# Interface replacements in a minibinder against a fungal SCP domain protein

The target was an SCP domain-containing protein from the Mucorineae, possibly represented here by a single domain. Its binding site consisted mostly of loops, which presented exposed backbone alongside aromatic, aliphatic and charged side chains.

Target sequence: MLKSIVSTFAVLFWVATQAQPLDKRAIPSNSDIQTILNVHNTFRARHSSPPLVWNATLANFANQWTLRCQFAHSGGPYGENLALRTANWNATVSAWYNEVSLYDYNNPGFSSSTGHFTQVVWKDTTQVGCAVTSCPNLNGNFYACEYSPRGNVIWGGTDPNRFFRTNVLPPRT

Starting 70-residue minibinder: MKKRKRAELSTKYKGDPKKADKKLLKEVYKLRRKLGKEYEIDSSETWPDKDGYSIMTFIVTSEVDEDDEE

Folding the sequences together gives this model.
């Protein structure tokens, strides 16, 4: 038996500590990984950006972050897109991309209204890893994707938006 | 060895976020000398409170070589 627990201590609790088993929704299934990649890479191809590949280290970072159930950016070393209460990975990545309608290619740069789109299509980004956690305190699912090399980079010298110009190209016609 | 610098900037706004966005970008520009050669912005916004106000937050990160600070 192991059900322990009988053993109160260790057990019940560890029974009790077992109350938080690995949440499979925090780490995407193989099917979800394919959806995340396919949707990103469909959008990236429209903008002449190479396809992303999955990186498990990025996914683990996203997993550890979403498990905190705190809807805020991590401040970590990767590019990062967050979403709350979207229906699934297709809807989540599509919502990020759909900021494309607000982006002005004649005035490239960072905006809070287009920052998710620019990361999705950022040409120099090569890797992505994502996770989702069901967060009762947030009344829904907290999605995160991490990107490497990070996008949304501003140059500290002259022509500060040079990287947006080269990394966020207009869609192919 | 590279170190990461981090700044967090916030402003309260109501309605259209465009003014808040521009205000925070201007504040990031004022910090550029303390940020490295390249920096990245992540933004988030709270839902409006009972009076219609939201908080926009920029997390700004950069990496700086320790040798460059000699």
């Amino acid at each position: 038996m192991l059900k322990s627990i009988v053993s109160t201590f260790a057990v019940l609790f560890w029974v009790a500590t077992q109350a938080q088993p690995l949440d499979k929704r925090a780490i995407p299934s193989n099917s979800d990984i394919q959806t995340i990649l396919n949707v990103h890479n469909t959008f990236r191809a429209r903008h002449s950006s190479p396809p992303l590949v999955w990186n498990a280290t990025l996914a683990n970072f996203a997993n550890q972050w979403t498990l905190r159930c705190q809807f805020a950016h991590s401040g970590g070393p990767y590019g990062e897109n967050l979403a709350l209460r979207t229906a699934n990975w297709n809807a989540t990545v599509s919502a990020w991309y759909n900021e494309v309608s607000l982006y002005d290619y004649n005035n490239p740069g960072f905006s809070s209204s287009t920052g998710h789109f620019t990361q999705v299509v950022w040409k120099d980004t090569t890797q992505v890893g994502c996770a989702v956690t069901s967060c009762p305190n947030l009344n829904g699912n907290f999605y995160a994707c991490e990107y490497s090399p990070r996008g949304n980079v501003i140059w500290g010298g002259t022509d500060p938006n040079r990287f947006f110009r080269t990394n966020v190209l207009p869609p192919r016609t | 060895m590279k170190k990461r610098k981090r700044a967090e900037l916030s402003t309260k706004y109501k309605g259209d976020p465009k003014k808040a966005d521009k205000k925070l970008l201007k504040e990031v520009y004022k910090l550029r000398r303390k940020l490295g050669k390249e920096y990245e912005i992540d933004s988030s916004e709270t839902w409006p409170d009972k009076d219609g106000y939201s908080i926009m937050t920029f997390i700004v990160t950069s990496e700086v070589d320790e040798d460059d600070e000699e």

The binder's second strand and the preceding loop ran along the target's His73, Phe110 and the stretch from Arg150 to Gly156. Each mutant was made from, and compared with, the current lead, initially this starting design. All structures and binding effects described here were computed, and none was measured experimentally.

## 1. R4Q, D21S and R32G

In the binder's first strand, Arg4 hydrogen-bonded to the target's Gly75 backbone and rested on Pro77. In its helix, Asp21 hydrogen-bonded to target Ser112, while Arg32 grazed Gly156. Predicted affinity fell sharply when all three were replaced. Gln4 still met Pro77, but the bonds to Gly75 and Ser112 disappeared, probably because the shorter side chains could not reach.

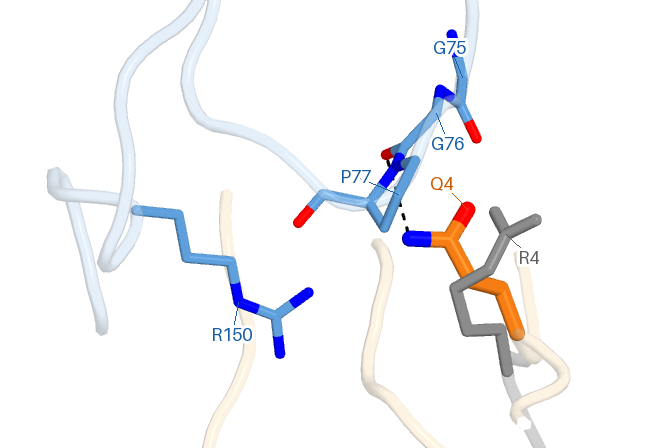
R4Q is shown with the old side chain in gray, the new one in orange, and target Gly75, Gly76, Pro77 and Arg150 in blue. Here and below, any dashes link polar atoms that lie close in one sampled model; only those that persist from model to model count as bonds in the text.

## 2. R4W and D21L

Hydrophobic residues replaced the binder's Arg4 and Asp21, the partners of target Gly75 and Ser112. The pair was predicted to destabilize the complex severely. No reliable pose emerged, although leucine's side chain could not have reproduced the aspartate's hydrogen bonds.

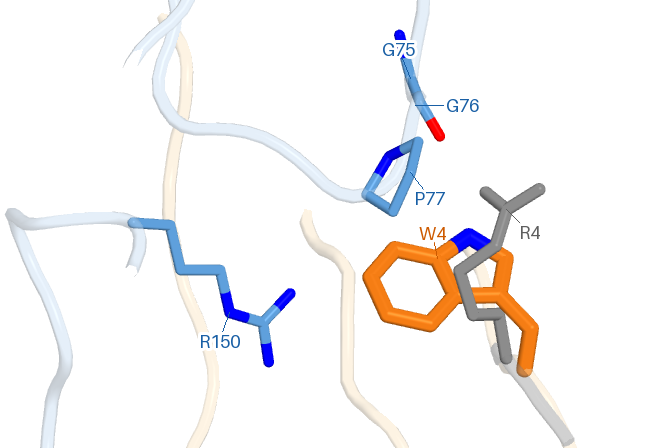
R4W is laid onto the earlier design's pose, beside target Gly75, Gly76 and Pro77.

## 3. P17A and D21Q

Both replacements lay in the binder's helix, where Pro17 brushed target Ser113 and Asp21 held Ser112. Predicted binding was greatly reduced, and the binder could not be placed with confidence. Glutamine, though polar, may have had the wrong length or lacked a useful charge; the proline's loss could also have contributed.

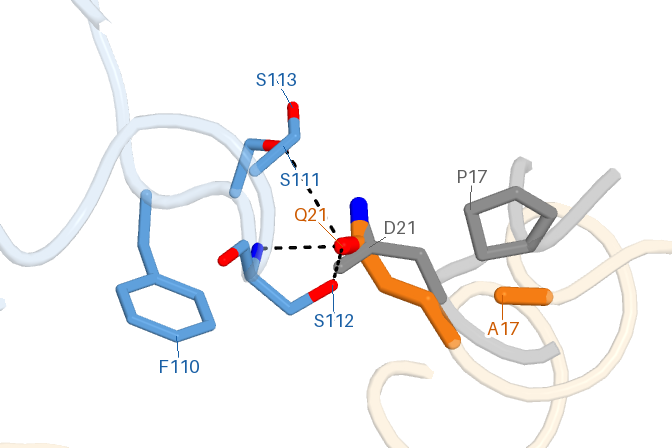
D21Q and P17A appear with target Phe110, Ser111, Ser112 and Ser113.

## 4. I41K and I59V

Ile41, in the binder's second strand, lay against target Phe110 and Ile154, while Ile59, in the third, met His73. This mutant was far inferior by the score. Its pose was uncertain, but putting a charged lysine against a hydrophobic patch seemed a likelier cause than shortening Ile59.

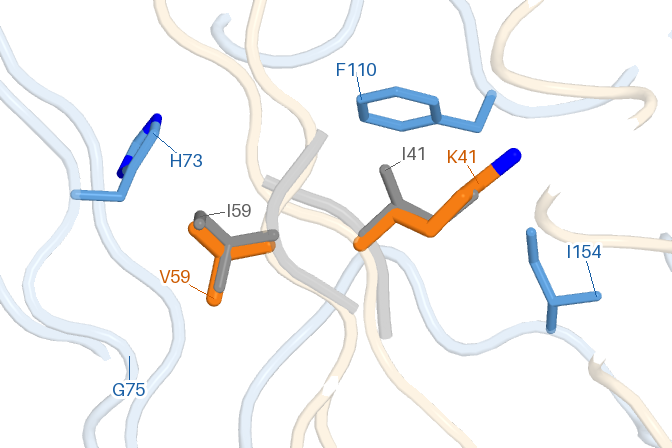
I41K and I59V are shown with target His73, Phe110 and Ile154.

## 5. G36R, E38Y and E40L

The binder's Gly36 skimmed target Gly156, its loop neighbor Glu38 lay on Val153, Trp155 and Phe163, and Glu40 in the second strand met Arg150 and Asn152. Predicted affinity fell. In a shifted pose, Tyr38 missed Phe163 and Leu40 traded Asn152 for Val153, while Arg36 stayed peripheral. New packing by the binder's helix apparently failed to compensate for the lost contacts.

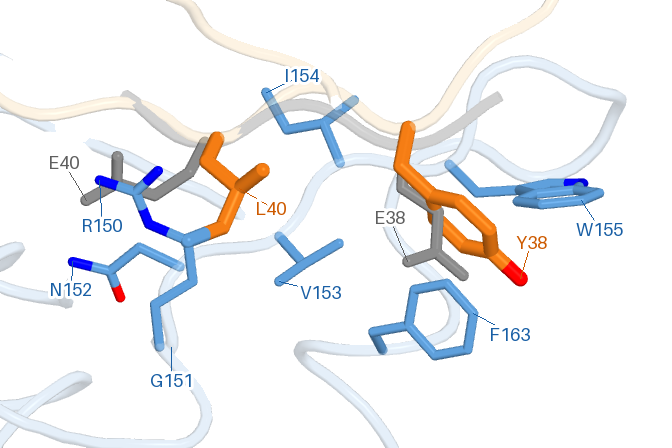
E40L and E38Y are drawn with target Arg150, Asn152, Val153, Trp155 and Phe163.

## 6. K37V, S43L and E69L

Binder loop residue Lys37 leaned on target Trp155 and shared a backbone hydrogen bond with Gly156. Ser43, in the second strand, sat against target Phe110 and Ser112 while its backbone bonded to His73; Glu69 had no lasting contact. The replacements greatly reduced predicted binding and left no dependable pose. Leucine may have been too bulky for the serine's place, though its effect was not isolated.

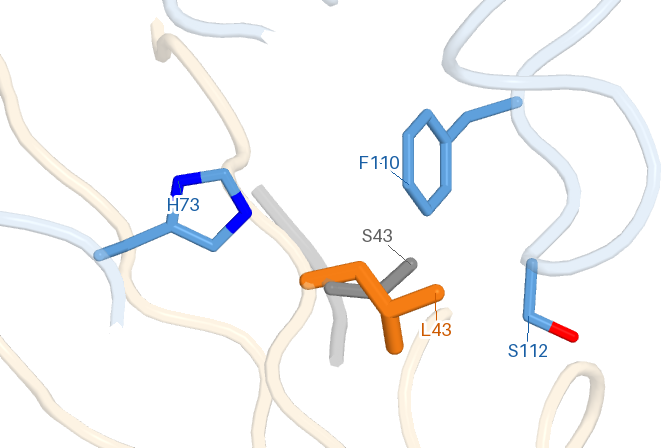
S43L appears beside target His73, Phe110 and Ser112.

## 7. R4K, D21N and K37D

The binder's Arg4, Asp21 and Lys37 had engaged target Gly75, Ser112 and Trp155, respectively. By the score, the mutant was markedly inferior. Asn21 kept the bond to Ser112's backbone but lost that to its side chain, Lys4 merely brushed Pro77, and Asp37 retained only the backbone bond to Gly156. Binder Glu38 also left Trp155, so several small losses may have accumulated.

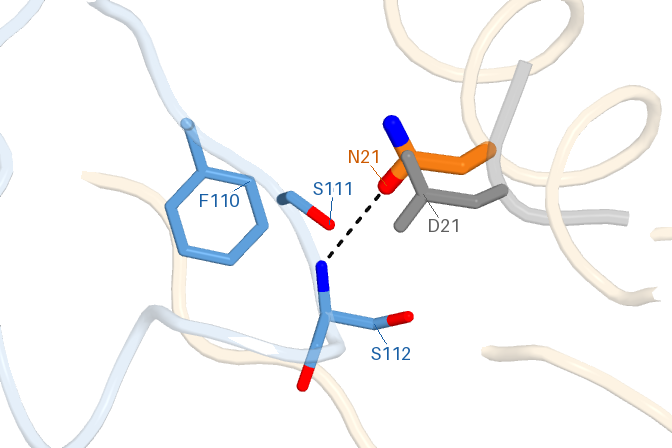
D21N is shown with target Phe110, Ser111 and Ser112.

## 8. D21L, E40D and F58V

Besides Asp21, the partner of target Ser112, this mutant replaced Glu40, which lay along Arg150 and Asn152, and third-strand Phe58, which met Phe110. Predicted affinity dropped steeply. With no trustworthy pose, lost hydrogen bonding and reduced aromatic packing remained only plausible explanations.

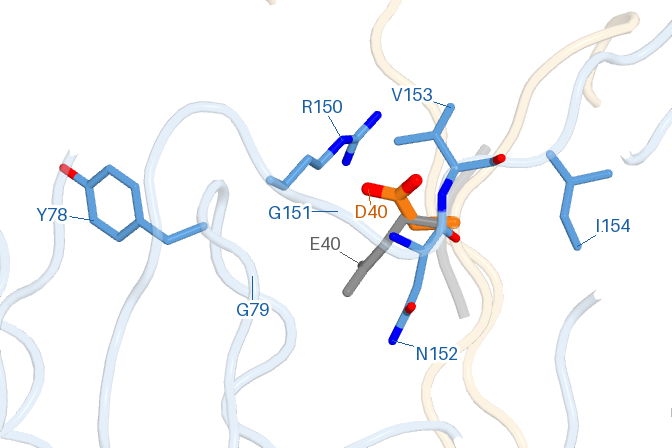
E40D is laid onto the earlier design's pose, near target Arg150, Gly151 and Asn152.

## 9. Y39I and S44V

Binder loop residue Tyr39 packed against target Ile154 and paired with its backbone, while Ser44, in the second strand, scarcely reached His73. Predicted binding improved, and this mutant became the current lead. Ile39 preserved both interactions, and Val44 settled on target Phe71 and His73, whose rings probably suited a nonpolar, strand-favoring residue. The pose also shifted, adding helix contacts and a backbone hydrogen bond between binder Ile41 and target Asn152. Either replacement could have driven the gain.

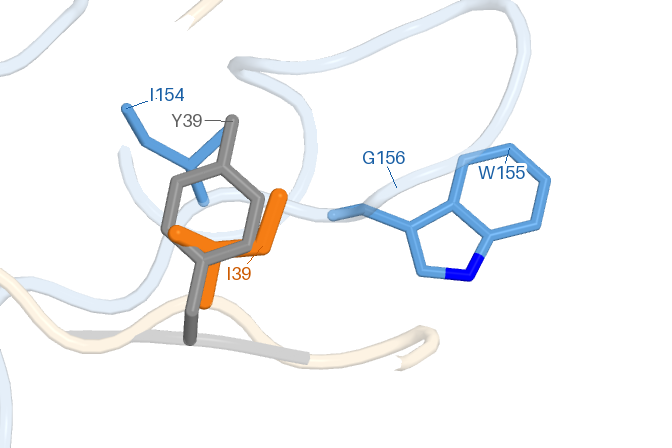
Y39I is drawn beside target Ile154, Trp155 and Gly156.

## 10. I41V, W47D and S62A

The binder's Ile41 covered target Phe110 and Ile154, loop residue Trp47 grazed Leu84 and Arg85, and third-strand Ser62 made no persistent contact. The replacements were predicted to stabilize the complex, and all were carried forward. Val41 maintained the hydrophobic packing, Asp47 formed a salt bridge with target Arg85, and Ala62 remained uninvolved. The new charge pair offered a likely explanation, although it was not tested separately.

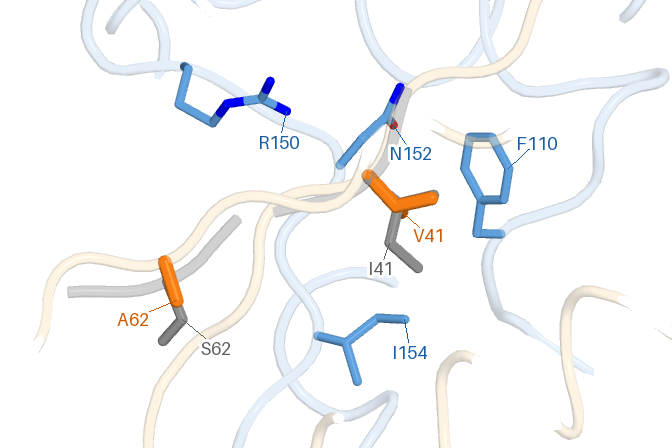
I41V and S62A appear with target Phe110, Arg150, Asn152 and Ile154.

## 11. R32K and E38V

In the current lead, Arg32 hydrogen-bonded to the backbone of target Gly156 and Gly157, and Glu38 touched Val153 and Phe163. Predicted binding was reduced. Lys32 reproduced the arginine's contacts, whereas Val38 no longer reached Phe163, suggesting that a short, branched side chain fitted this loop position poorly.

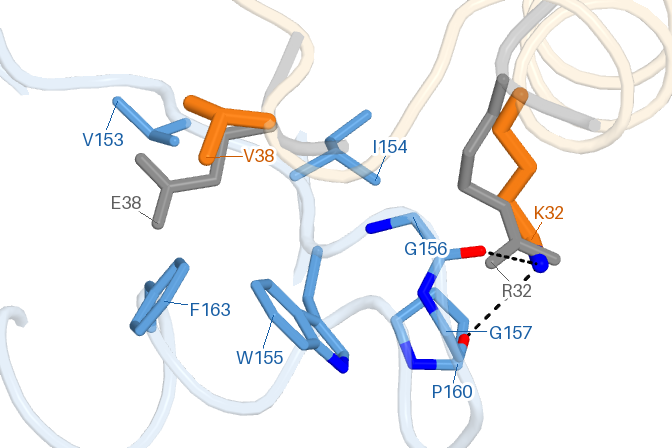
R32K and E38V are shown with target Val153, Gly156, Gly157 and Phe163.

## 12. K37T and I39V

By this stage, binder Lys37 only skirted the target's Ile154 to Gly156, while Ile39 held Ile154 through both backbone and side chain. Predicted affinity rose, making this mutant the current lead. Val39 kept both interactions, Thr37 lightly touched Gly156, and binder Tyr29 gained packing on Ile154. Smaller, β-branched residues may have steadied the extended loop, but the contacts did not clearly explain the gain.

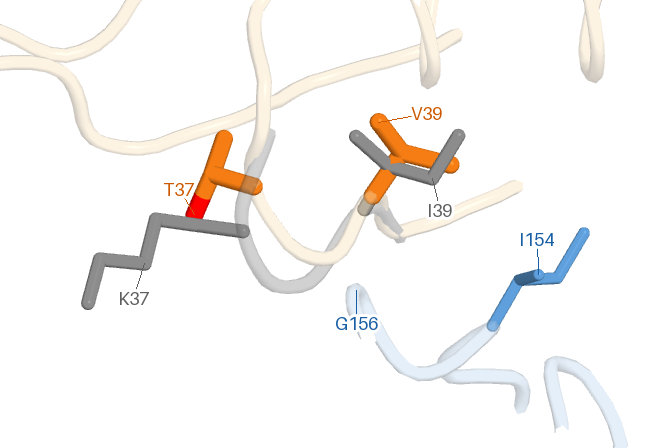
I39V and K37T are drawn with target Ile154 and Gly156.

## 13. R32A and S43P

Binder Arg32 bonded to the backbone of target Trp155 and Gly157 and lay over Gly156 and Pro160; Ser43 adjoined His73, Phe110 and Ser112. Replacing both was predicted to destabilize the complex strongly. Ala32 gave up the arginine's bonds, Pro43 kept the serine's contacts, and binder Val41 and Ile59 lost their respective links to target Arg150 and His73. Either the truncation or strain from proline in a strand could have been responsible.

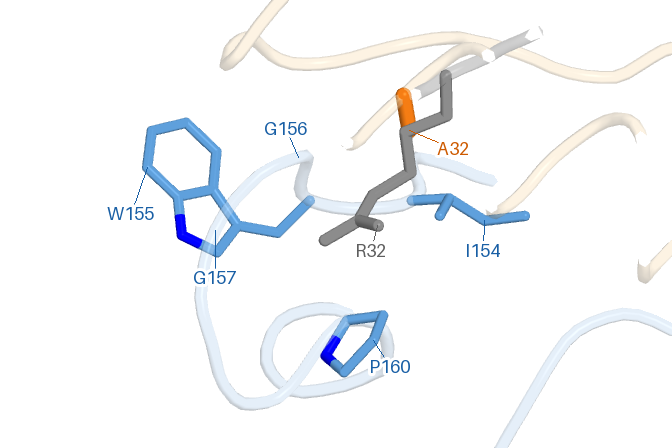
R32A appears with target Trp155, Gly156, Gly157 and Pro160.

## 14. G15K and E40Q

Gly15, in a binder loop, had no stable target partner, whereas Glu40 formed a salt bridge with target Arg150. Predicted binding was essentially unchanged, so the current lead was retained. Lys15 stayed out of contact. Gln40 packed against Arg150 and Val153 and hydrogen-bonded to the Gly151 backbone, perhaps offsetting the lost charge pair.

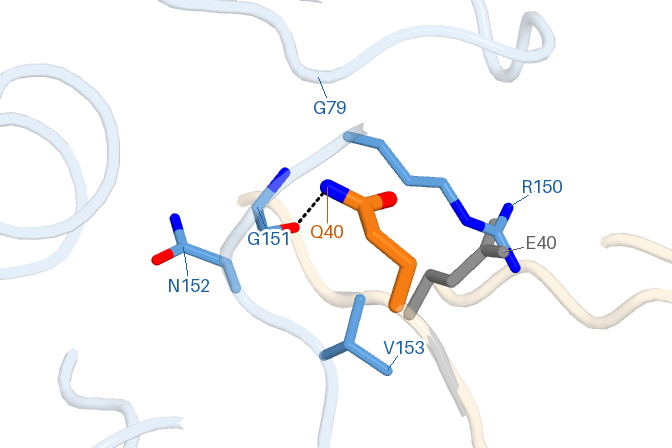
E40Q is shown with target Arg150, Gly151 and Val153.

## 15. R32A and E40Q

This mutant replaced binder Arg32, which gripped the target loop around Gly156, and Glu40, the partner of Arg150. It was about level with the current lead by the score and was not adopted. The arginine's hydrogen bonds and the salt bridge vanished, while a shifted pose added packing between binder Tyr29 and target Asn161. Tolerance of Ala32 here pointed to proline as the likelier problem in mutant 13.

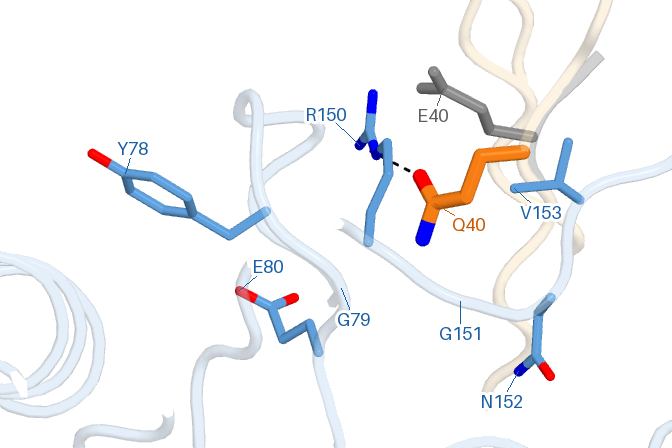
E40Q is drawn near target Glu80, Arg150 and Asn152.

## 16. R33K, E40Q and E45I

Arg33, in the binder's helix, lacked a steady contact, Glu40 paired with target Arg150, and second-strand Glu45 brushed Phe71 and Ser112. Predicted affinity hardly moved, and the current lead stood. Gln40 again bonded to the target's Gly151 backbone, possibly compensating for lost salt bridging, while Lys33 and Ile45 found no new partners.

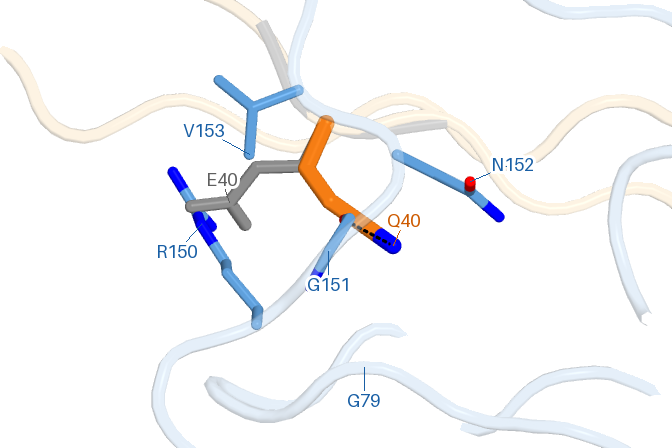
E40Q appears with target Arg150, Gly151 and Val153, with the old binder laid onto the new pose.

## 17. E38R and F58M

The binder's Glu38 rested on target Val153 and Trp155, and Phe58 on Phe110 and Ser112. Predicted binding remained about the same, and neither replacement was kept. Arg38 preserved the packing and also reached Phe163, suggesting that a long, flexible side chain mattered more than its charge. Met58 still touched Phe110, apparently an adequate hydrophobic substitute.

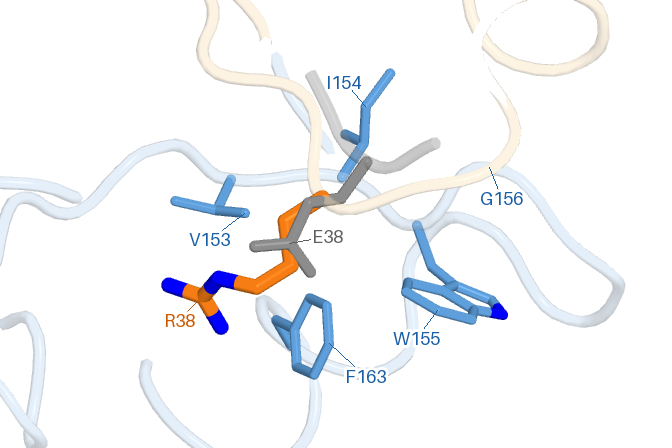
E38R is shown with target Val153, Trp155 and Phe163.

## The final design and the target's preferences

Mutant 12 was the best design overall, far superior to the start by the score. It carried K37T, Y39V, I41V, S44V, W47D and S62A.

Final sequence: MKKRKRAELSTKYKGDPKKADKKLLKEVYKLRRKLGTEVEVDSVETDPDKDGYSIMTFIVTAEVDEDDEE

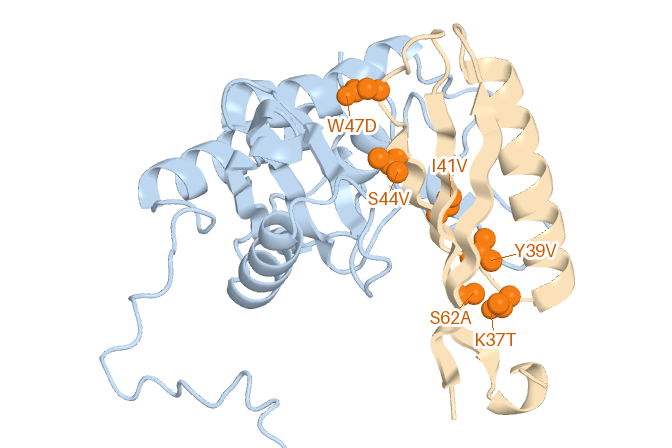
The final complex is shown with the target in pale blue, the binder in pale orange, and side chains that differ from the start as orange spheres.

The predictions favored an extended binder segment that paired with the backbone of target Asn152 and Ile154 and carried compact hydrophobic side chains. Valines at binder positions 39, 41 and 44 together covered the target's Ile154, Phe110, Phe71 and His73, supported by phenylalanine or methionine at position 58. Around this core, the favored binder had Asp21 bonding to target Ser112, Asp47 pairing with Arg85, Arg4 reaching the loop at Gly76, a small serine at position 43 and a long, flexible residue at position 38. The charges at binder positions 32 and 40 appeared dispensable.

The predictions argued against replacing binder Asp21 or Arg4, introducing lysine at position 41, placing leucine or proline at position 43, and using valine or tyrosine at position 38. Because every mutant combined replacements, each of these preferences remained an inference.